Biochemist: What surface of the target does this binder cover?

Structural biologist: A largely hydrophobic patch where a helix lies beside beta strands, with charged side chains around its rim. The target is a DUF1902 domain-containing protein from Rhodanobacteraceae, and the binder is a helical minibinder of 90 residues. All structures and binding effects here are computed, not measured.

Biochemist: The target sequence is: MRFVVSVEEGAVGWRVREGATGLAEGLTLAKAIKRARQLGSEHHERTGLAVTVELVIPEKSLLLAQHPHRSLEAAATA

The starting binder is: SDEGLPPEEREENRRRRDEAKSRHHTRILIRIQEKLRARAPEEVTEFAARAWEVVDQPEKVEEGIATLFRDYGISAEEVLAEVAAEEAAL

Predicted structure:
């Protein structure tokens, strides 16, 4: 199961989404990115699930953070 | 110059310009990340962290992008030309 937090341009400013769920709107880009990275990190810490944080523009996206599943993280540090 | 415009319109024009610049810089960062993914996929996670730091400092974003081109050995001329071509096709 993969968890995705997205930053994208809204009607006013930038917004943060989790799948179809809007989490915040009307942010500056920097604030939206901070919020999205924070939410992604917190979700990964809570669940251990793989999390991707990305900035989305039309037809493209920029990876902002990638948290692999906790079992894969343990293997990487070993 | 937009000094002769109503305050509301001046602020809206500034917002549009800032948003257009943000999209442009984001396309540059995406293109760098695509080249890294093809060449050295293990570096993409580190790049993602650096890219967010660059966009977090909008007044230094062009300097930050230049540093990324340099540190990862990616052609600025090639990337800027490719991004310009993509934007012209929109």
């Amino acid at each position: 199961m993969r968890f995705v937090v997205s930053v994208e341009e809204g009607a006013v400013g930038w917004r943060v989404r989790e799948g179809a769920t809007g989490l915040a709107e009307g942010l500056t880009l920097a604030k939206a990115i901070k919020r999205a990275r924070q939410l992604g990190s917190e979700h990964h810490e809570r669940t251990g699930l793989a999390v991707t944080v990305e900035l989305v523009i039309p037809e493209k996206s920029l990876l902002l953070a990638q948290h692999p599943h906790r079992s894969l993280e343990a293997a990487a540090t070993a | 110059s937009d000094e002769g415009l109503p305050p509301e319109e001046r602020e809206e024009n500034r917002r549009r310009r800032d948003e257009a610049k943000s999209r442009h810089h984001t396309r540059i960062l995406i293109r760098i990340q695509e080249k890294l993914r093809a060449r050295a996929p293990e570096e993409v996670t580190e790049f993602a962290a650096r890219a967010w730091e660059v966009v977090d400092q909008p007044e230094k974003v062009e300097e930050g992008i230049a540093t990324l081109f340099r540190d990862y050995g990616i052609s600025a001329e090639e990337v800027l030309a490719e991004v310009a071509a993509e934007e012209a096709a929109l």

Each variant is compared with the baseline, the best binder so far. Does Ala49Leu weaken the interaction?

Structural biologist: Yes, it is predicted to. Binder Ala49, on helix 2, only grazes target Leu64, and with leucine there the binder cannot be placed reliably. Crowding is possible, but there is no dependable structure to show it.

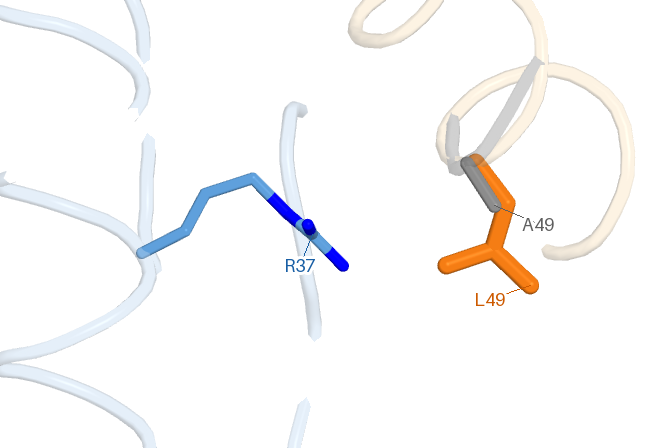
Ala49Leu near target Arg37, with the old side chain gray, the new one orange and the target's residues blue. Throughout, dashed lines are the polar contacts of just the one model drawn; a bond that most other predictions lack is treated as absent in the text.

Biochemist: Would the Thr26Ile variant be preferred over the baseline?

Structural biologist: Yes, it is predicted to bind better and becomes the baseline. On binder helix 1, Thr26 rests against target Leu55 and Ile57, whereas isoleucine meets target Trp14, Leu29 and Leu55. Trading a hydroxyl for more hydrocarbon probably suits these greasy surroundings.

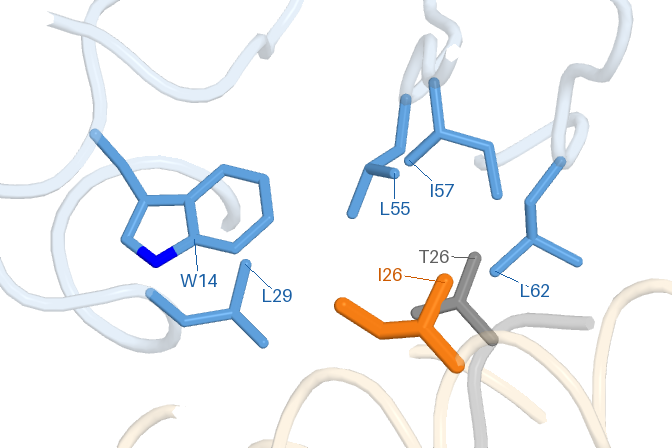
Thr26Ile among target Trp14, Leu29, Leu55, Ile57 and Leu62.

Biochemist: What is the net effect of Val44Tyr?

Structural biologist: No net effect is predicted, so valine stays. On binder helix 2, tyrosine turns a glancing contact with target Leu63 into fuller packing. Binder Ala51 also gains target Leu62, while binder Val55 loses target Leu29, so the changes may cancel.

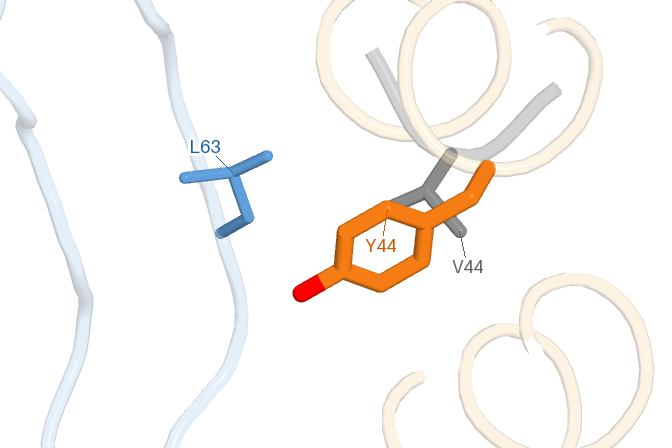
Val44Tyr beside target Leu63.

Biochemist: Imagine a binder differing from the baseline only by Trp52Ser+Asp56Met. How would its affinity compare?

Structural biologist: Predicted affinity is much higher, and both helix 2 edits carry forward. Binder Trp52 lies against target Ile33 and Arg37; serine keeps the Arg37 contact and hydrogen-bonds to the backbone of target Leu64. Binder Asp56 hardly reaches target Lys34, whereas methionine covers Ala30, Ile33 and Lys34 on the target helix. Binder Arg27 loses target Ile57. A flexible nonpolar chain plausibly suits that helix, but neither edit can be credited alone.

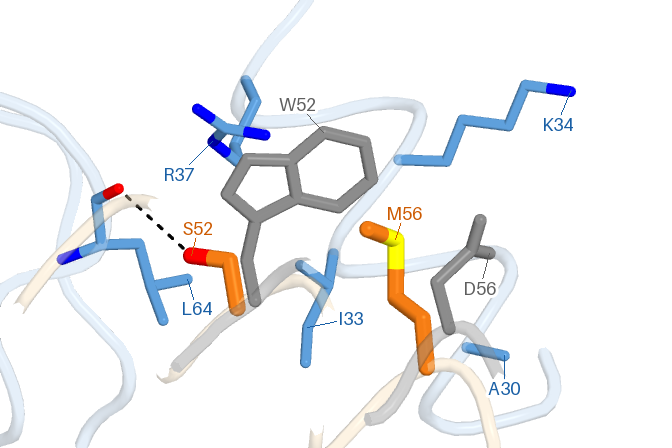
Trp52Ser+Asp56Met with target Ala30, Ile33, Lys34, Arg37 and Leu64.

Biochemist: What does Ile26Tyr+Glu86Tyr do to the strength of the complex?

Structural biologist: Nothing notable in the prediction, and the baseline stands. Binder Tyr26 keeps isoleucine's partners in this baseline, target Trp14, Leu55 and Ile57, and adds target Leu29. On binder helix 4, Tyr86 replaces a salt bridge to target Lys60 with packing, and hydrogen-bonds to target Glu59. Losses elsewhere, including binder Arg23's salt bridge to target Glu9, may offset the gains.

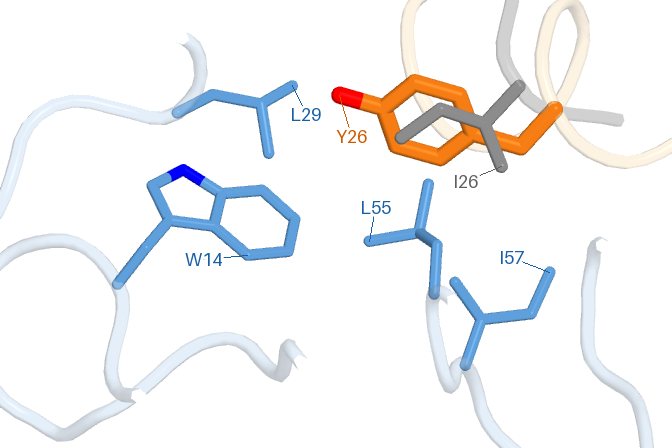
Ile26Tyr among target Trp14, Leu29, Leu55 and Ile57.

Biochemist: How would Leu29Tyr+Ser52Asp change engagement with the target?

Structural biologist: It greatly weakens predicted engagement, so neither edit is kept. Binder position 29 contacts target Leu62 either way. Binder Asp52 gains a salt bridge to target Arg37 but loses the backbone hydrogen bond to target Leu64, and binder Met56 leaves target Ile33. Partly burying the carboxylate or the tyrosine hydroxyl could be costly.

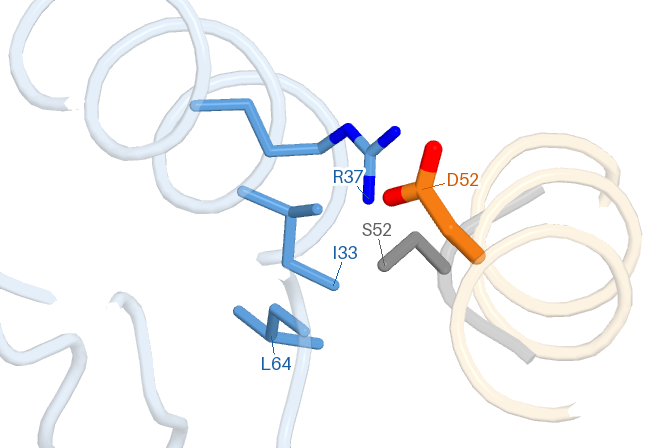
Ser52Asp with target Ile33, Arg37 and Leu64.

Biochemist: Does Arg37Lys+Glu86Ser weaken the interaction?

Structural biologist: No, the modelled interaction is essentially unaffected, and the baseline stays. Binder position 37 gives up a faint contact with target Leu63, and position 86 its salt bridge with target Lys60. Neither replacement finds a lasting partner, which suggests both contacts are dispensable.

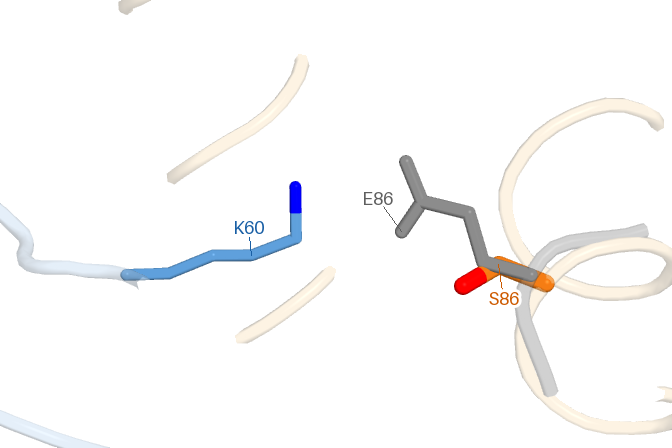
Glu86Ser near target Lys60.

Biochemist: Would Ala49Glu+Ser52Gln be preferred for engaging the target?

Structural biologist: No, the baseline is predicted to bind better. Binder Glu49 still skims target Leu64 but loses alanine's light touch on target Arg37. Binder Gln52 keeps serine's contacts, adding packing on target Ile33 and a hydrogen bond to target Arg37. These contacts don't explain the loss.

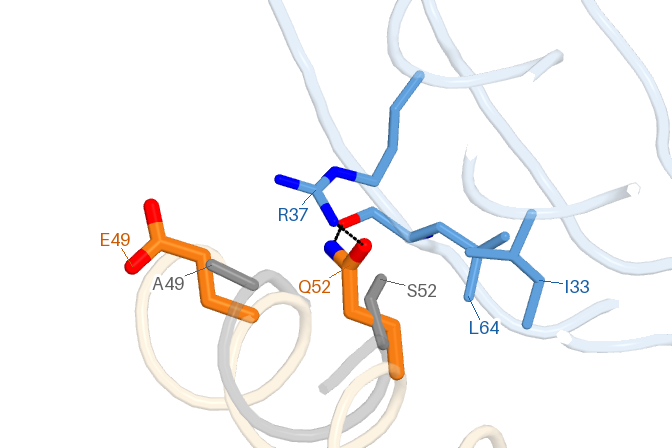
Ala49Glu+Ser52Gln with target Ile33, Arg37 and Leu64.

Biochemist: What is the net effect on binding of Ala48Val?

Structural biologist: A large predicted loss, so alanine stays. Both side chains, on binder helix 2, sit against target Leu63 and Leu64. The partners are unchanged, so I infer a fit too tight for valine's branching. Valine also favors helices less than alanine does.

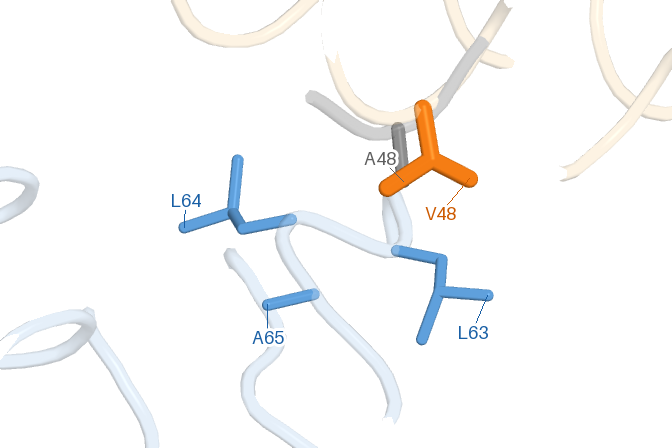
Ala48Val against target Leu63, Leu64 and Ala65.

Biochemist: Suppose the only edit is Ile30Arg. How would affinity compare?

Structural biologist: It is computed to be far lower, and the edit is dropped. Binder Ile30, on helix 1, nestles against target Ile57, Lys60, Ser61 and Leu62. Arginine loses Ile57 and brings a positive charge close to Lys60, probably combining poorer packing with repulsion.

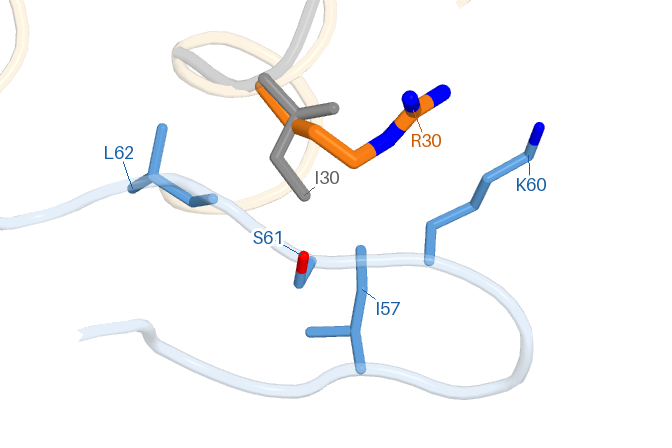
Ile30Arg among target Ile57, Lys60, Ser61 and Leu62.

Biochemist: What does Leu29Phe+Ala51Leu do to the complex?

Structural biologist: It strengthens the modelled complex, and this variant becomes the baseline. Binder Phe29 retains leucine's contact with target Leu62, while binder Leu51 packs against that same residue, which alanine scarcely reaches. Binder Arg27 also gains target Ile57, and binder Val55 gains target Ala30. Enclosing Leu62 from both binder helices may be the benefit, though each edit's share is unknown.

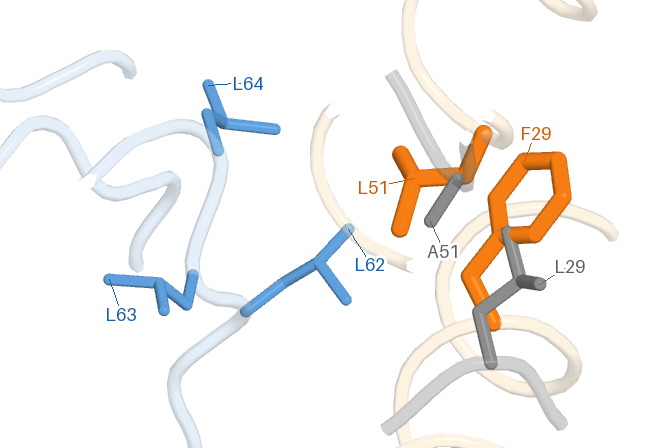
Leu29Phe+Ala51Leu with target Leu62, Leu63 and Leu64.

Biochemist: How would Gln33Leu+Ala48Trp change engagement?

Structural biologist: Predicted engagement falls sharply, so the baseline holds. Binder Gln33 contacts target Leu62 and Leu63 and hydrogen-bonds to the latter's backbone, while binder Ala48 fits against target Leu63 and Leu64. The variant has no trustworthy bound arrangement. Leucine's side chain cannot make that hydrogen bond and tryptophan probably cannot fit, so either could be responsible.

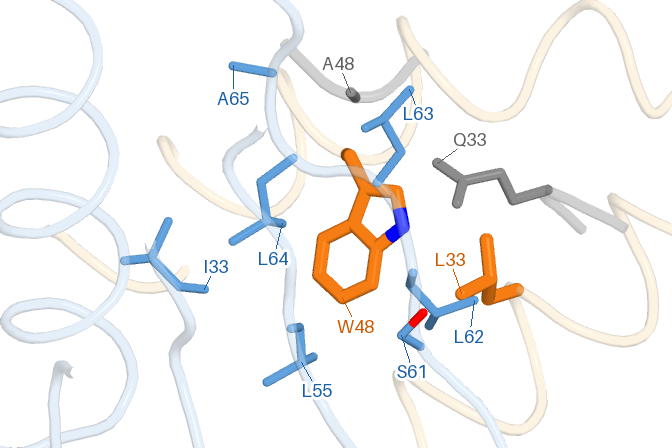
Gln33Leu+Ala48Trp with target residues including Leu62, Leu63 and Leu64.

Biochemist: Does Ser52Thr+Glu62Pro loosen the interaction?

Structural biologist: No, it is predicted to be about the same, and neither edit is adopted. In this baseline, binder Ser52 simply leans on target Arg37; threonine adds a hydrogen bond to it and reaches target Ile33. Binder Ala48 and Val55 lose some packing, perhaps balancing that. Binder position 62, on helix 3, has no persistent target contact either way.

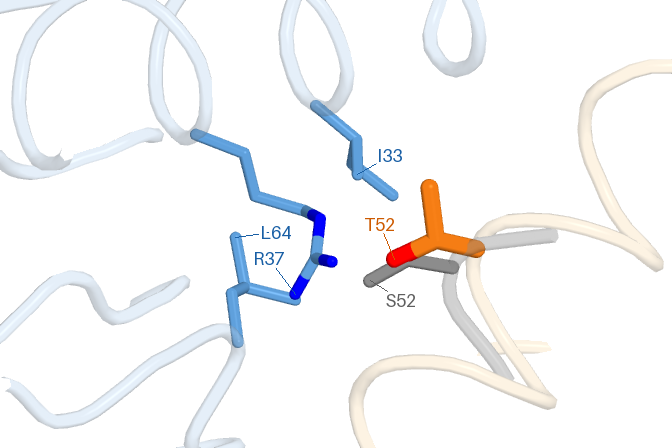
Ser52Thr with target Ile33, Arg37 and Leu64.

Biochemist: Would the Arg23Phe variant be preferred over the baseline?

Structural biologist: No, neither is expected to bind better, so arginine stays. On binder helix 1, phenylalanine exchanges the salt bridge with target Glu9 for packing against target Glu9, Trp14 and Ile57, while binder Arg27 loses Ile57. It looks like an even trade.

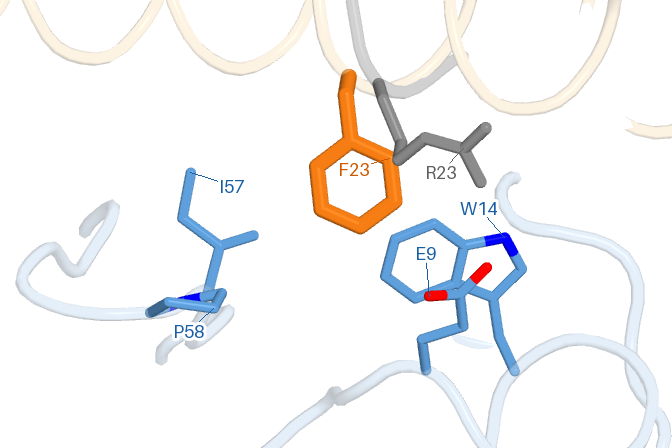
Arg23Phe near target Glu9, Trp14, Ile57 and Pro58.

Biochemist: What is the net effect of His25Asn+Ile30Arg?

Structural biologist: A large loss in predicted binding, leaving the baseline in place. Binder position 25 has no stable target partner before or after. Binder Arg30 keeps target Ile57 and Lys60 but loses Ser61 and Leu62, again putting like charges together. Since Ile30Arg is also damaging alone, it is the likely cause.

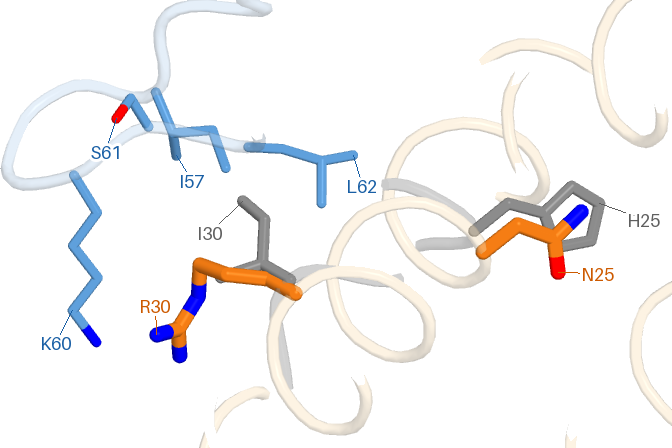
His25Asn+Ile30Arg with target Ile57, Lys60, Ser61 and Leu62.

Biochemist: Picture the baseline with Ala49Glu+Ser52Tyr. How would its affinity compare?

Structural biologist: Predicted affinity is comparable, and the pair is not carried forward. Binder Glu49 forms a salt bridge with target Arg37, which alanine only brushes. Binder Tyr52 extends beyond serine's contact with Arg37 to target Ile33 and Lys34. Contacts shift elsewhere, with binder Gln33 and Val55 losing some packing. A large ring at 52 thus seems tolerable, at least alongside Glu49.

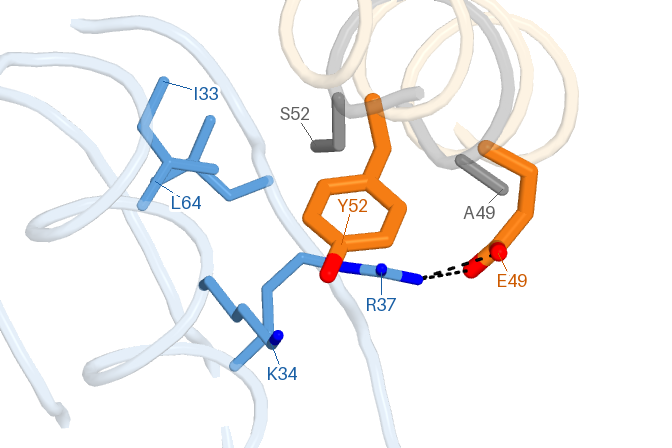
Ala49Glu+Ser52Tyr with target Ile33, Lys34, Arg37 and Leu64.

Biochemist: What does Glu19Leu+Val55Trp do to the strength of the complex?

Structural biologist: Nothing notable is predicted, so the baseline remains. Binder Leu19 removes a negative charge near target Glu9 and packs against it and target Trp14. Binder Trp55 covers the same target residues as valine: Leu29, Ala30 and Ile33. Binder Ile26 loses target Leu29 and binder Arg27 loses target Ile57, possibly offsetting any relief of repulsion.

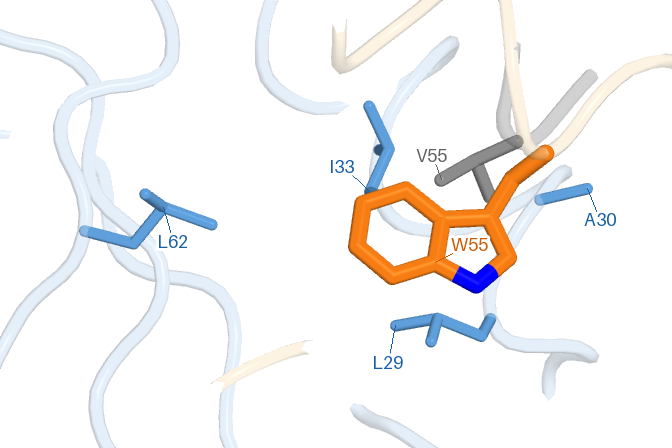
Val55Trp among target Leu29, Ala30, Ile33 and Leu62.

Biochemist: How would Ser22Val+Arg23Ser change engagement?

Structural biologist: It leaves predicted engagement about unchanged, and neither edit is kept. Binder position 22 stays at the fringe of target Trp14 and Leu29. Binder Ser23 loses the salt bridge to target Glu9, but binder Glu19 is also no longer close to that glutamate, so an attraction and a repulsion may vanish together.

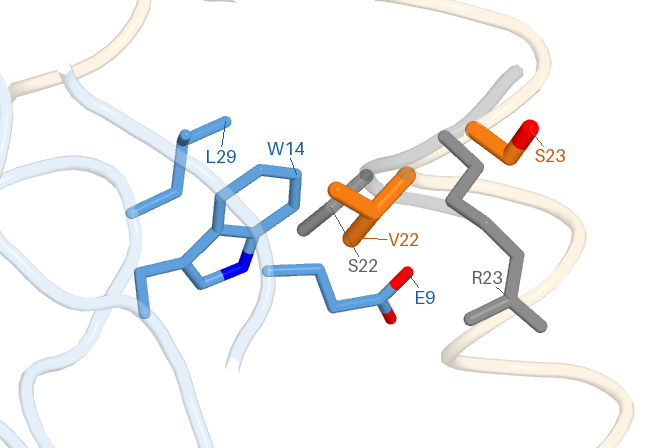
Ser22Val+Arg23Ser near target Glu9, Trp14 and Leu29.

Biochemist: Which design ranks best overall?

Structural biologist: The one carrying Thr26Ile+Leu29Phe+Ala51Leu+Trp52Ser+Asp56Met. It is predicted to bind far better than the start, and its interface is confidently modelled.

Its sequence is: SDEGLPPEEREENRRRRDEAKSRHHIRIFIRIQEKLRARAPEEVTEFAARLSEVVMQPEKVEEGIATLFRDYGISAEEVLAEVAAEEAAL

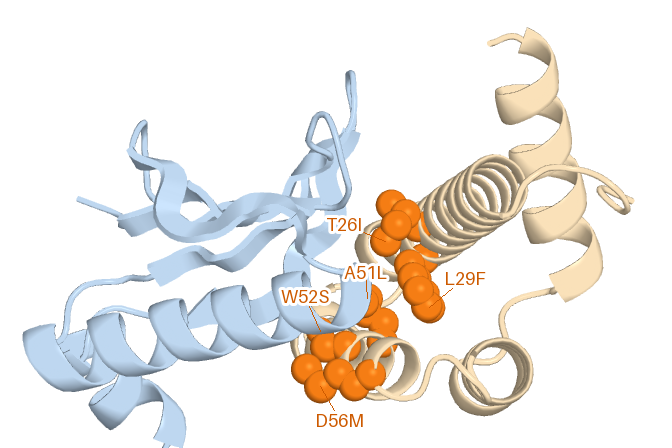
The whole final complex, with the target pale blue, the binder pale orange and side chains that differ from the start as orange spheres.

Biochemist: What does this target want from a binder?

Structural biologist: The predictions favor closely fitted hydrophobic packing from binder helices 1 and 2. Binder Ile26 sits among target Trp14, Leu29, Leu55 and Ile57, where tyrosine also seems tolerated. Binder Phe29, Ile30 and Leu51 surround target Leu62, Gln33 supplies a hydrogen bond to the target backbone, and a small Ala48 fits against target Leu63 and Leu64.

Facing the target helix, they favor nonpolar binder Val55 and Met56 together with Ser52, although position 52 accepts threonine or tyrosine in the combinations tried. The rim salt bridges from binder positions 23 and 86 appear optional, and extra contacts alone do not ensure a gain.

They disfavor a larger side chain at binder position 48, leucine at 49, and arginine at 30 beside target Lys60. Leu29Tyr+Ser52Asp, Ala49Glu+Ser52Gln and Gln33Leu+Ala48Trp are also pairs to avoid, though the blame within each is unresolved.